Student: What sort of surface does this minibinder cover? Its target is a four helix bundle protein from Bacteroidota, possibly just one domain of it.

Target: MIERPHTQMPVWQKTMQLIHLIYTVSATFPESEKEGLGRKIKNRLTDIPVSIASALGSGIQPGSSAHLRHALEAITEVETLLYVATRVSILRPNEFEQFQDELVAIQQELMSLISRVDKKKR

Starting binder: MLSPNKRAVLRDRIEFLAEQQGMTTEEFARKYFGEEPVDLSDLPPETRRKVEVLRRDYRGEWRRILA

The predicted pose of the binder on its target:
């Protein structure tokens, strides 16, 4: 496996681990919801690592901060979709809390990165 | 390998599937998440696929999932 700068970062690894877990859980959703909430969750979820890769895959560049902020937007959307899944009893409250904790941790790491990127300005 | 948080989520999923099959969580886990060859042929095809997905993250420690 080729190692890239962003794939060695803790925020990337944490994101990929969460994606794996949410994909596993969403595969157990009722069939009627796999093309509904399940599909929406997975679509937004994959935007997170794509945005991180766009921001950091070639090193910090002009525009890296904007890509990291897009990842934050995707996190908020995923959390909201998971909230909906919980309210309609597809996801249990304990599962939502575990996912929310991980999303918050990723969000905090991204906000720290944005702050450092903005301060460096070259 | 499984963190406490990931184990709790997988346990909730196993409970969810067990309820759909009219089984206790312990019965379901012992029968379909044990070590050694596991026979999934008596599960509906959709449930079988879901169990197969969950087993990939379960490392043969079904007793810890029930804890």
């Amino acid at each position: 496996m080729i190692e890239r700068p962003h794939t060695q970062m803790p925020v990337w690894q944490k994101t990929m681990q969460l994606i794996h877990l949410i994909y596993t859980v969403s595969a157990t959703f009722p069939e009627s919801e796999k093309e509904g909430l399940g599909r929406k969750i997975k679509n937004r979820l994959t935007d997170i690592p794509v945005s991180i890769a766009s921001a950091l895959g070639s090193g910090i560049q002009p525009g890296s901060s904007a890509h990291l902020r897009h990842a934050l937007e995707a996190i908020t959307e995923v959390e909201t979709l998971l909230y909906v899944a919980t309210r309609v009893s597809i996801l249990r409250p304990n599962e939502f809390e575990q996912f929310q904790d991980e999303l918050v941790a990723i969000q905090q790491e991204l906000m720290s990165l944005i702050s450092r990127v903005d301060k460096k300005k070259r | 390998m499984l963190s406490p948080n990931k184990r709790a989520v997988l346990r909730d999923r196993i409970e969810f599937l067990a309820e759909q099959q009219g089984m206790t969580t312990e019965e379901f886990a012992r029968k379909y998440f044990g070590e050694e060859p596991v026979d999934l042929s008596d599960l509906p095809p959709e449930t079988r696929r879901k169990v197969e997905v969950l087993r990939r993250d379960y490392r043969g420690e079904w007793r810890r999932i029930l804890a």

Tutor: A mostly helical one. Binder helix 1 lies across the target's nonpolar Leu21, Val25 and Phe99 and its polar Arg92, Asn94, Glu95 and Gln98. Binder helix 3 follows the target from His20 to the loop around Pro30. The structures and the effects of each swap are computed predictions, not measurements.

Student: Binder Lys50, in helix 3, rests against target Thr28 and hydrogen-bonds to the backbone of Phe29. Is the K50H candidate a stronger or weaker binder than the starting design?

Tutor: Weaker, by prediction, so lysine stays. The candidate cannot be placed reliably on the target. Perhaps a rigid ring fits poorly beside that loop.

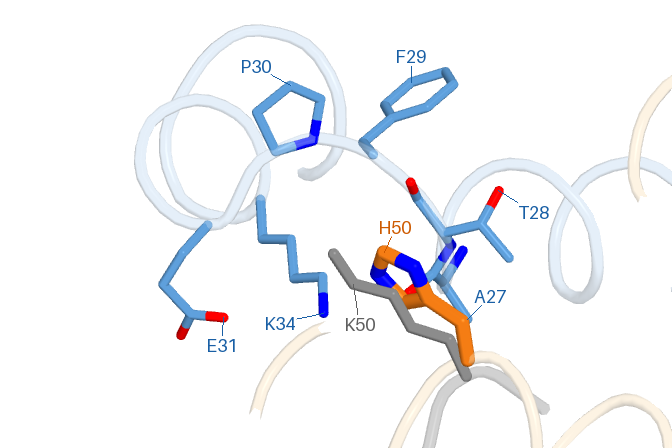
K50H near target Thr28, Phe29 and Glu31, with the old side chain gray, the new one orange and target residues blue. Throughout, dashed lines are the polar contacts of just the one model drawn; the text counts only contacts that most of the models share.

Student: Binder Asn5, in helix 1, touches and hydrogen-bonds to target Gln98. Which direction does affinity move with N5R?

Tutor: Upward, in the model, and this becomes the current lead. Arginine keeps those contacts, bonds to the backbone of Gln98 and forms a salt bridge with target Glu102. Its length and positive charge probably suit this acidic edge. Elsewhere, binder Arg49 gains a salt bridge with target Glu31.

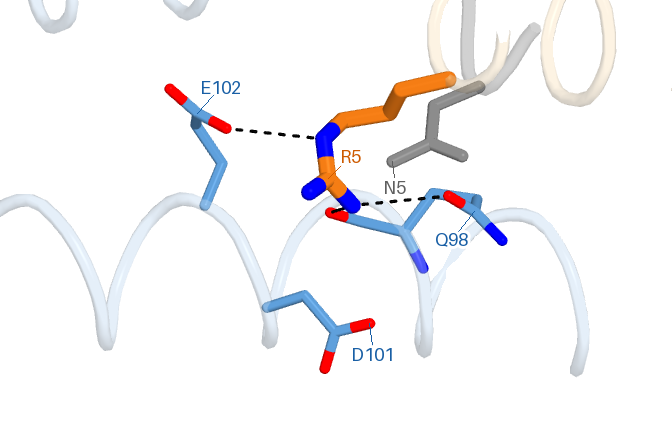
N5R beside target Gln98, Asp101 and Glu102.

Student: Binder Leu54, in helix 3, leans on target Thr28. What would you expect L54G to do to binding?

Tutor: Probably weaken it greatly, so Leu54 is kept. No dependable bound arrangement emerges. Glycine removes the nonpolar surface facing Thr28 and tends to loosen helices, and either could matter.

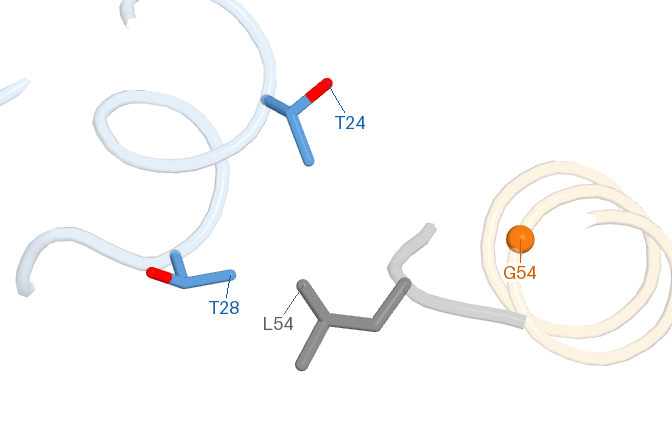
L54G laid onto the earlier design's pose, with target Thr24 and Thr28.

Student: Binder Asp57, also in helix 3, hydrogen-bonds to target Thr24. If D57S were made, would you call the result stronger or weaker?

Tutor: Neither; predicted binding is comparable, and the lead is unchanged. Serine only grazes target His20 and Thr24. Losing the bond may be offset by shedding a charge at the interface.

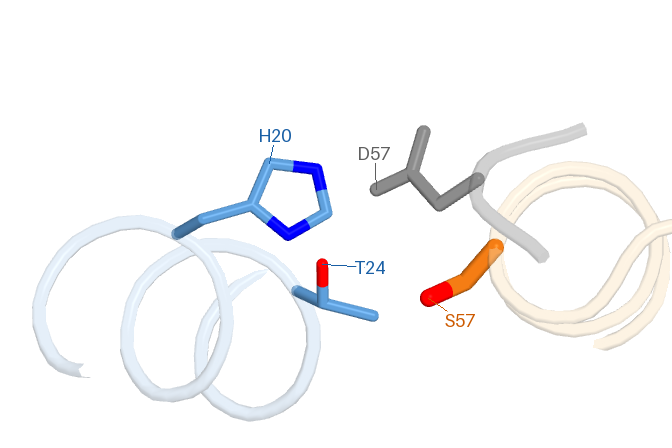
D57S beside target His20 and Thr24.

Student: Binder Ala8, in helix 1, just brushes target Asn94 and Gln98. How would you characterise the effect of A8L?

Tutor: Neutral: modelled binding is unaltered, and alanine stays. Leucine hardly reaches those residues either, so its extra bulk seems to find nothing to fill.

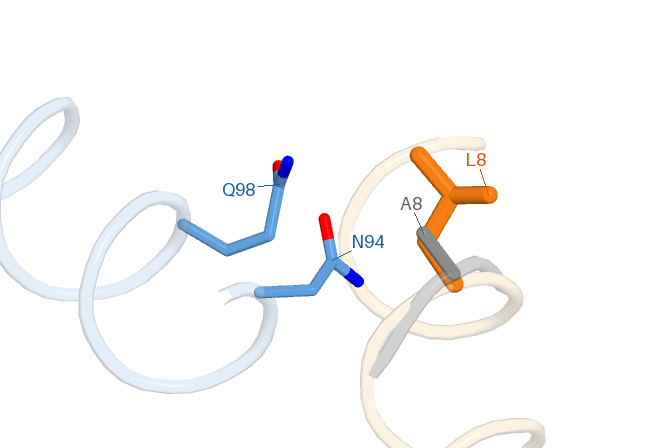
A8L near target Asn94 and Gln98.

Student: Binder Glu15, in helix 1, forms a salt bridge with target Arg92. So if I introduce E15R, does binding go down?

Tutor: No, it is predicted to hold steady, and the swap is not adopted. Arg15 puts a like charge near target Arg92, but binder Asp12 picks up a salt bridge to that residue, which may compensate. Binder Arg5 also trades its bond to the target's Gln98 backbone for contact with Asp101.

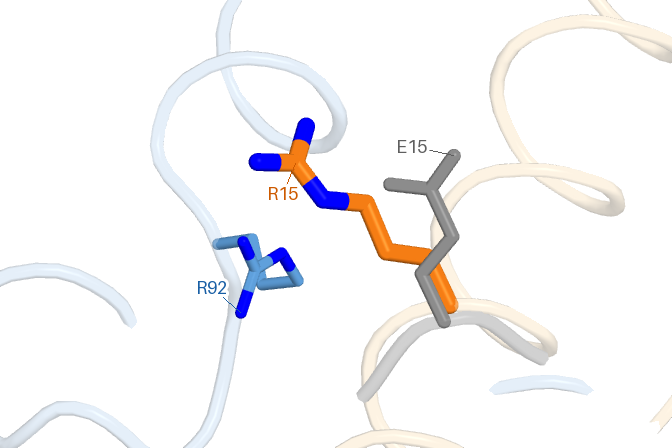
E15R beside target Arg92.

Student: Back to binder Asp57 and its hydrogen bond to target Thr24. Is the D57N candidate stronger or weaker than the current lead?

Tutor: Far stronger, by prediction, and it takes over as lead. Asparagine keeps the bond and also settles against Thr24, while binder Asp12 gains a salt bridge with target Arg92. A neutral amide probably costs less to withdraw from water than a carboxylate. Serine is neutral too, but apparently too short to hold the contact.

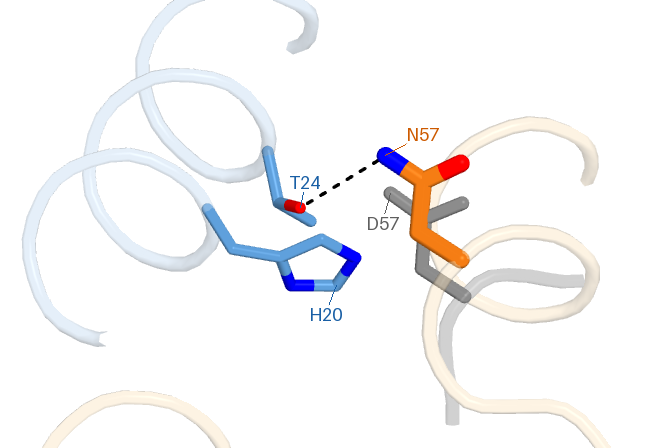
D57N beside target His20 and Thr24.

Student: Binder Asp12, in helix 1, now pairs with target Arg92 and also lies against the like-charged Glu95. Which way does affinity move with D12S?

Tutor: Upward, as computed, so Ser12 joins Arg5 and Asn57 in the lead. Serine hydrogen-bonds to target Asn94 and Glu95, and its backbone bonds to Arg92. Binder Arg13 also gains contact with target Val25 and a hydrogen bond to Thr28. Replacing repulsion with hydrogen bonds plausibly outweighs the lost salt bridge.

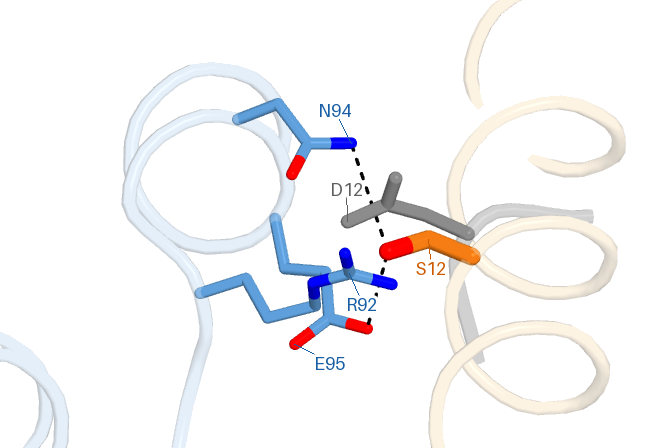
D12S among target Arg92, Asn94 and Glu95.

Student: Besides touching target Val25 and Thr28, binder Arg13 bonds to the target's Ile90 backbone and forms a salt bridge with Glu95. What do you expect from R13L?

Tutor: Probably much weaker binding, so arginine remains. The model finds no convincing placement. Leucine's side chain offers neither charge nor hydrogen bonds, which likely undoes a network spanning both target helices.

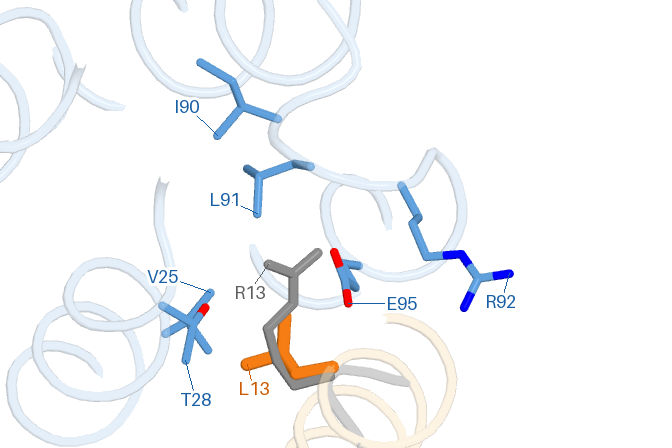
R13L laid onto the earlier design's pose, with target Val25, Thr28, Ile90 and Glu95.

Student: Binder Glu15 lies along target Arg92, still in a salt bridge. Would E15L make a stronger or weaker binder?

Tutor: Far weaker in the prediction, and it is dropped. The complex has no trustworthy arrangement. Losing the bridge cannot be the whole reason, since arginine is tolerated here. A bulky nonpolar group may suit this polar spot poorly, but the contacts do not settle it.

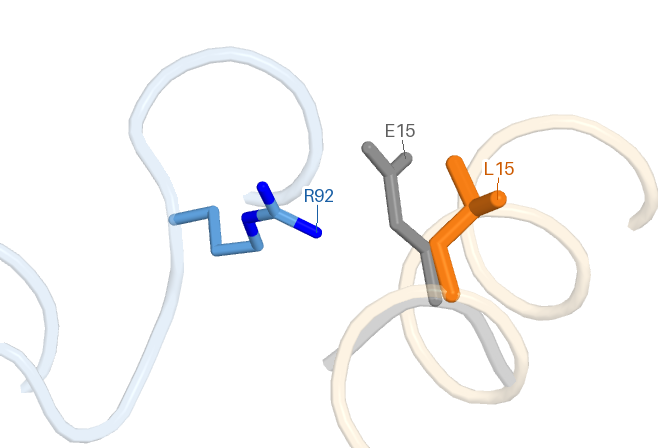
E15L laid onto the earlier design's pose, with target Arg92.

Student: At that same glutamate facing target Arg92, how would you characterise E15Q?

Tutor: Neutral: expected binding is unchanged, and the lead keeps Glu15. Glutamine lies against Arg92 and hydrogen-bonds to it, suggesting that the charge is dispensable. Elsewhere, binder Glu46 loses its packing against target Glu31.

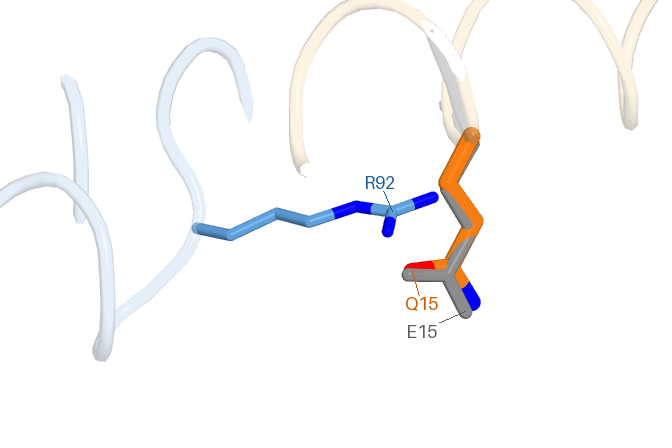
E15Q beside target Arg92.

Student: Binder Lys6, in helix 1, sits against target Leu21. If I introduce K6T, does binding go down?

Tutor: No, predicted binding goes up, and Thr6 is carried forward. Threonine still meets Leu21, while binder Arg5 stops packing against target Gln98. A compact, uncharged side chain may suit that nonpolar neighbour better, though no new contact explains the gain.

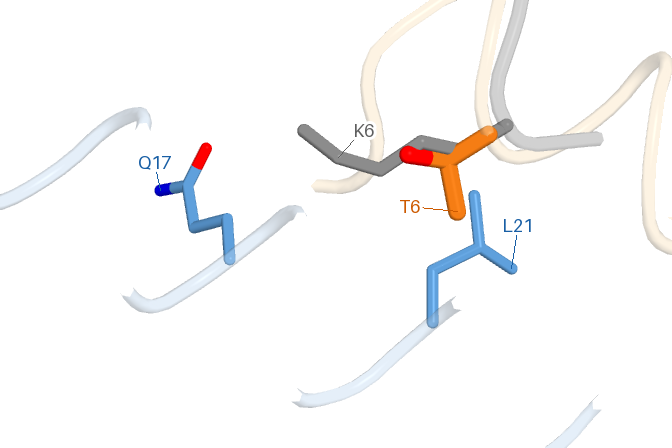
K6T near target Gln17 and Leu21.

Student: Binder Tyr58, in helix 3, covers target His20, Leu21 and Thr24 and hydrogen-bonds to His20. Is the Y58W candidate stronger or weaker than the current lead?

Tutor: Weaker, as modelled, so tyrosine stays. Tryptophan covers the same residues but bonds to Thr24 instead. Binder Arg13 loses its backbone bond to target Glu95, although Arg5 regains its packing with target Gln98. The larger ring may nudge the binder out of its preferred fit.

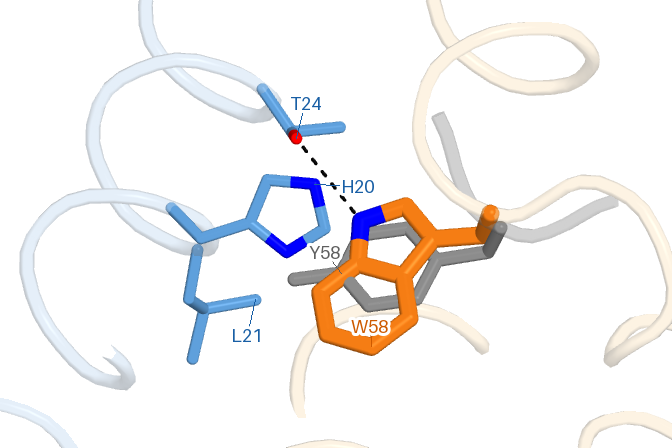
Y58W against target His20, Leu21 and Thr24.

Student: Returning to binder Glu15 and its bridge to target Arg92, what would you expect E15A to do, if anything?

Tutor: Probably nothing to binding, and the lead stands. Alanine scarcely reaches Arg92, and binder Arg5 gains a hydrogen bond to target Gln98. The bridge again looks optional, so leucine's penalty seems particular to leucine.

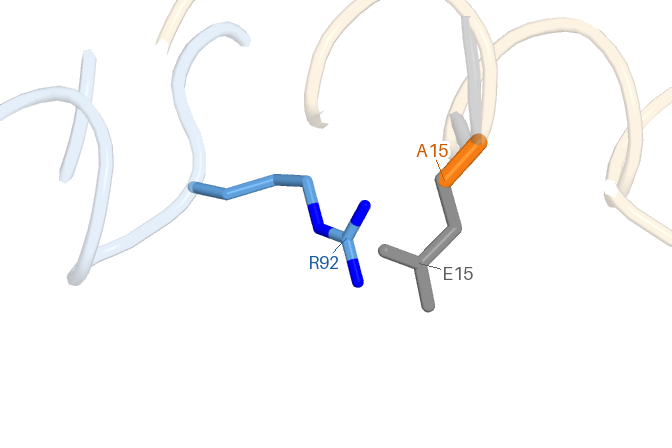
E15A beside target Arg92.

Student: Binder Phe16, in helix 1, rests on target Arg92. With F16W, would you call the result stronger or weaker?

Tutor: Neither; the prediction is about level, so Phe16 remains. Tryptophan reaches target Thr28 as well as Arg92, and binder Arg5 again lies against target Gln98. There seems to be room for a larger ring, but little reward for it.

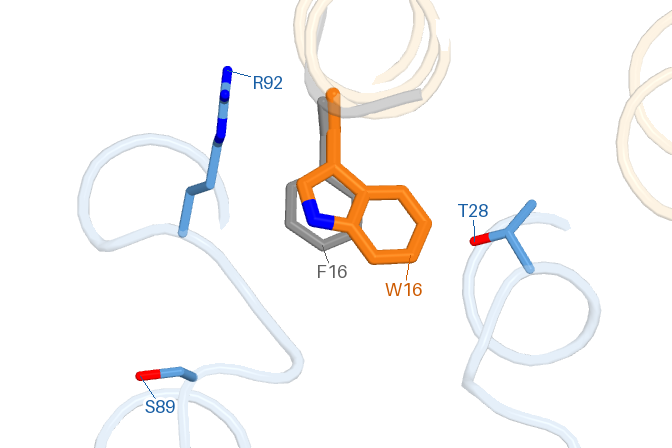
F16W near target Thr28, Ser89 and Arg92.

Student: Binder Val9, in helix 1, nestles among target Leu21, Gln98 and Phe99. What is the effect of V9M?

Tutor: Unfavourable: predicted binding suffers, and valine is retained. Methionine additionally touches target Val25 and Glu95, but binder Ser12 loses its bonds to target Arg92 and Asn94, and binder Arg13 its backbone bond to Glu95. The longer side chain probably props the helix away from those partners.

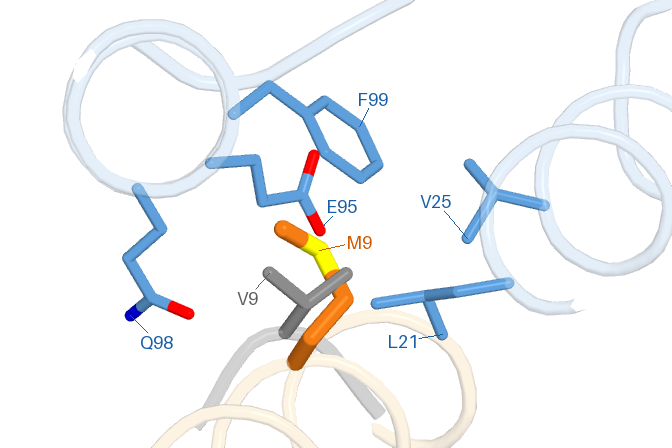
V9M among target Leu21, Val25, Glu95, Gln98 and Phe99.

Student: Binder Arg13 still links target Val25 and Thr28 with Ile90 and Glu95. So if I introduce R13Y, does binding go down?

Tutor: Yes, it is predicted to drop sharply, and Arg13 stays. The bound position becomes uncertain. Tyrosine has bulk and a hydroxyl, yet fares as poorly as leucine, suggesting that the site needs arginine's positive charge and spread of hydrogen-bond donors.

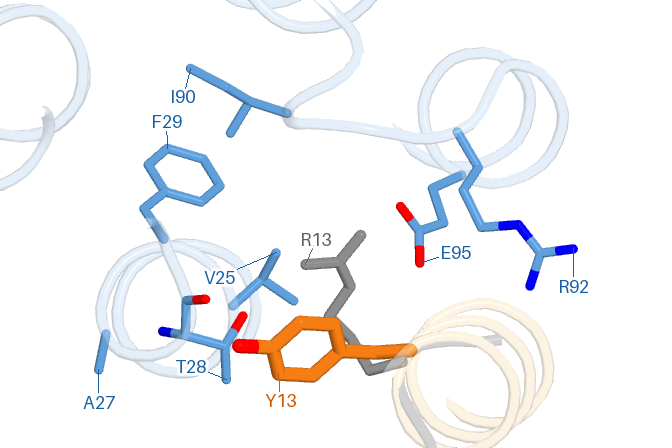
R13Y laid onto the earlier design's pose, with target Val25, Thr28, Ile90 and Glu95.

Student: Binder Glu46, in helix 3, touches the like-charged target Glu31 and bonds to its backbone. Is the E46P candidate stronger or weaker than the current lead?

Tutor: Neither, about on par by prediction, and it is not taken up. Proline makes no lasting target contact, and binder Lys50 loses its bond to the target's Thr28 backbone. Relief from repulsion may balance the lost bonds.

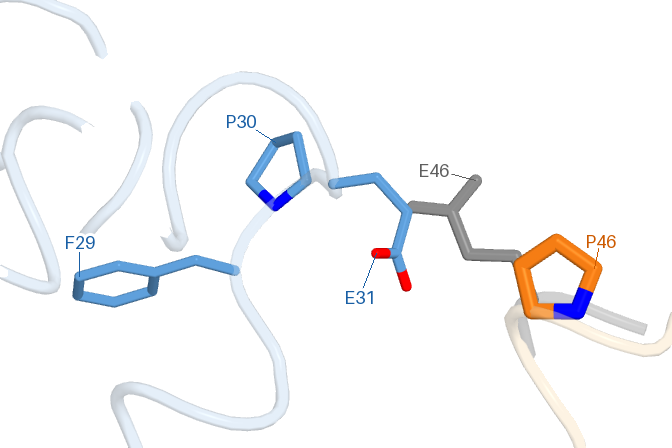
E46P near target Phe29, Pro30 and Glu31.

Student: In the lead, binder Lys50 lies against target Thr28 and bonds to its backbone. Which direction does affinity move with K50G?

Tutor: Nowhere; computed affinity stays put, and lysine is kept. Glycine only skims target Ala27 and Thr28. Binder Leu17 now meets Thr28 and binder Arg5 meets target Gln98, perhaps compensating, while binder Arg49 comes near the like-charged target Lys34. Histidine's penalty may therefore reflect its ring more than the missing lysine, although that swap is judged in the starting design.

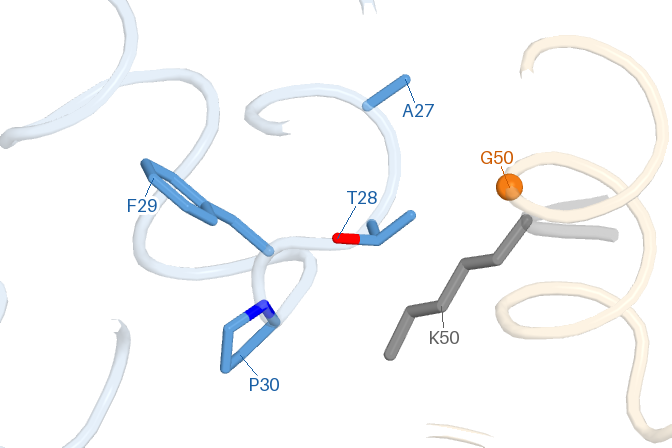
K50G near target Ala27, Thr28, Phe29 and Pro30.

Student: Which design comes out best overall?

Tutor: The one carrying N5R+K6T+D12S+D57N. It is predicted to bind far better than the start, with a confidently modelled interface.

Final binder: MLSPRTRAVLRSRIEFLAEQQGMTTEEFARKYFGEEPVDLSDLPPETRRKVEVLRRNYRGEWRRILA

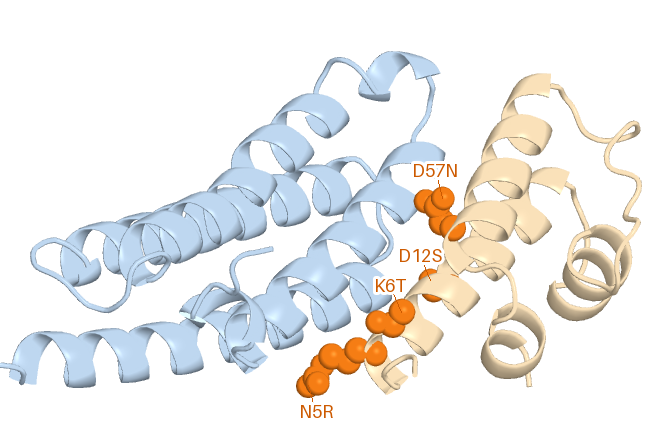
The whole final complex, with the target pale blue, the binder pale orange and the side chains of N5R+K6T+D12S+D57N as orange spheres.

Student: What does this target want from a binder, then?

Tutor: On binder helix 1, the predictions favour Arg13 above all, reaching target Thr28, Glu95 and the Ile90 backbone. Next to it they prefer small, neutral Ser12 over an acid facing target Glu95. They also favour compact Val9 and Thr6 against target Leu21, and long, positive Arg5 by target Asp101 and Glu102.

On binder helix 3, they favour nonpolar Leu54 against target Thr28, the neutral amide of Asn57 at target Thr24, and Tyr58 bonding to target His20.

Binder positions 8, 15, 16, 46 and 50 each tolerate some change without predicted gain. The predictions argue against leucine or tyrosine at 13, glycine at 54, leucine at 15, histidine at 50, and larger side chains at 9 or 58, where extra bulk appears to cost hydrogen bonds elsewhere.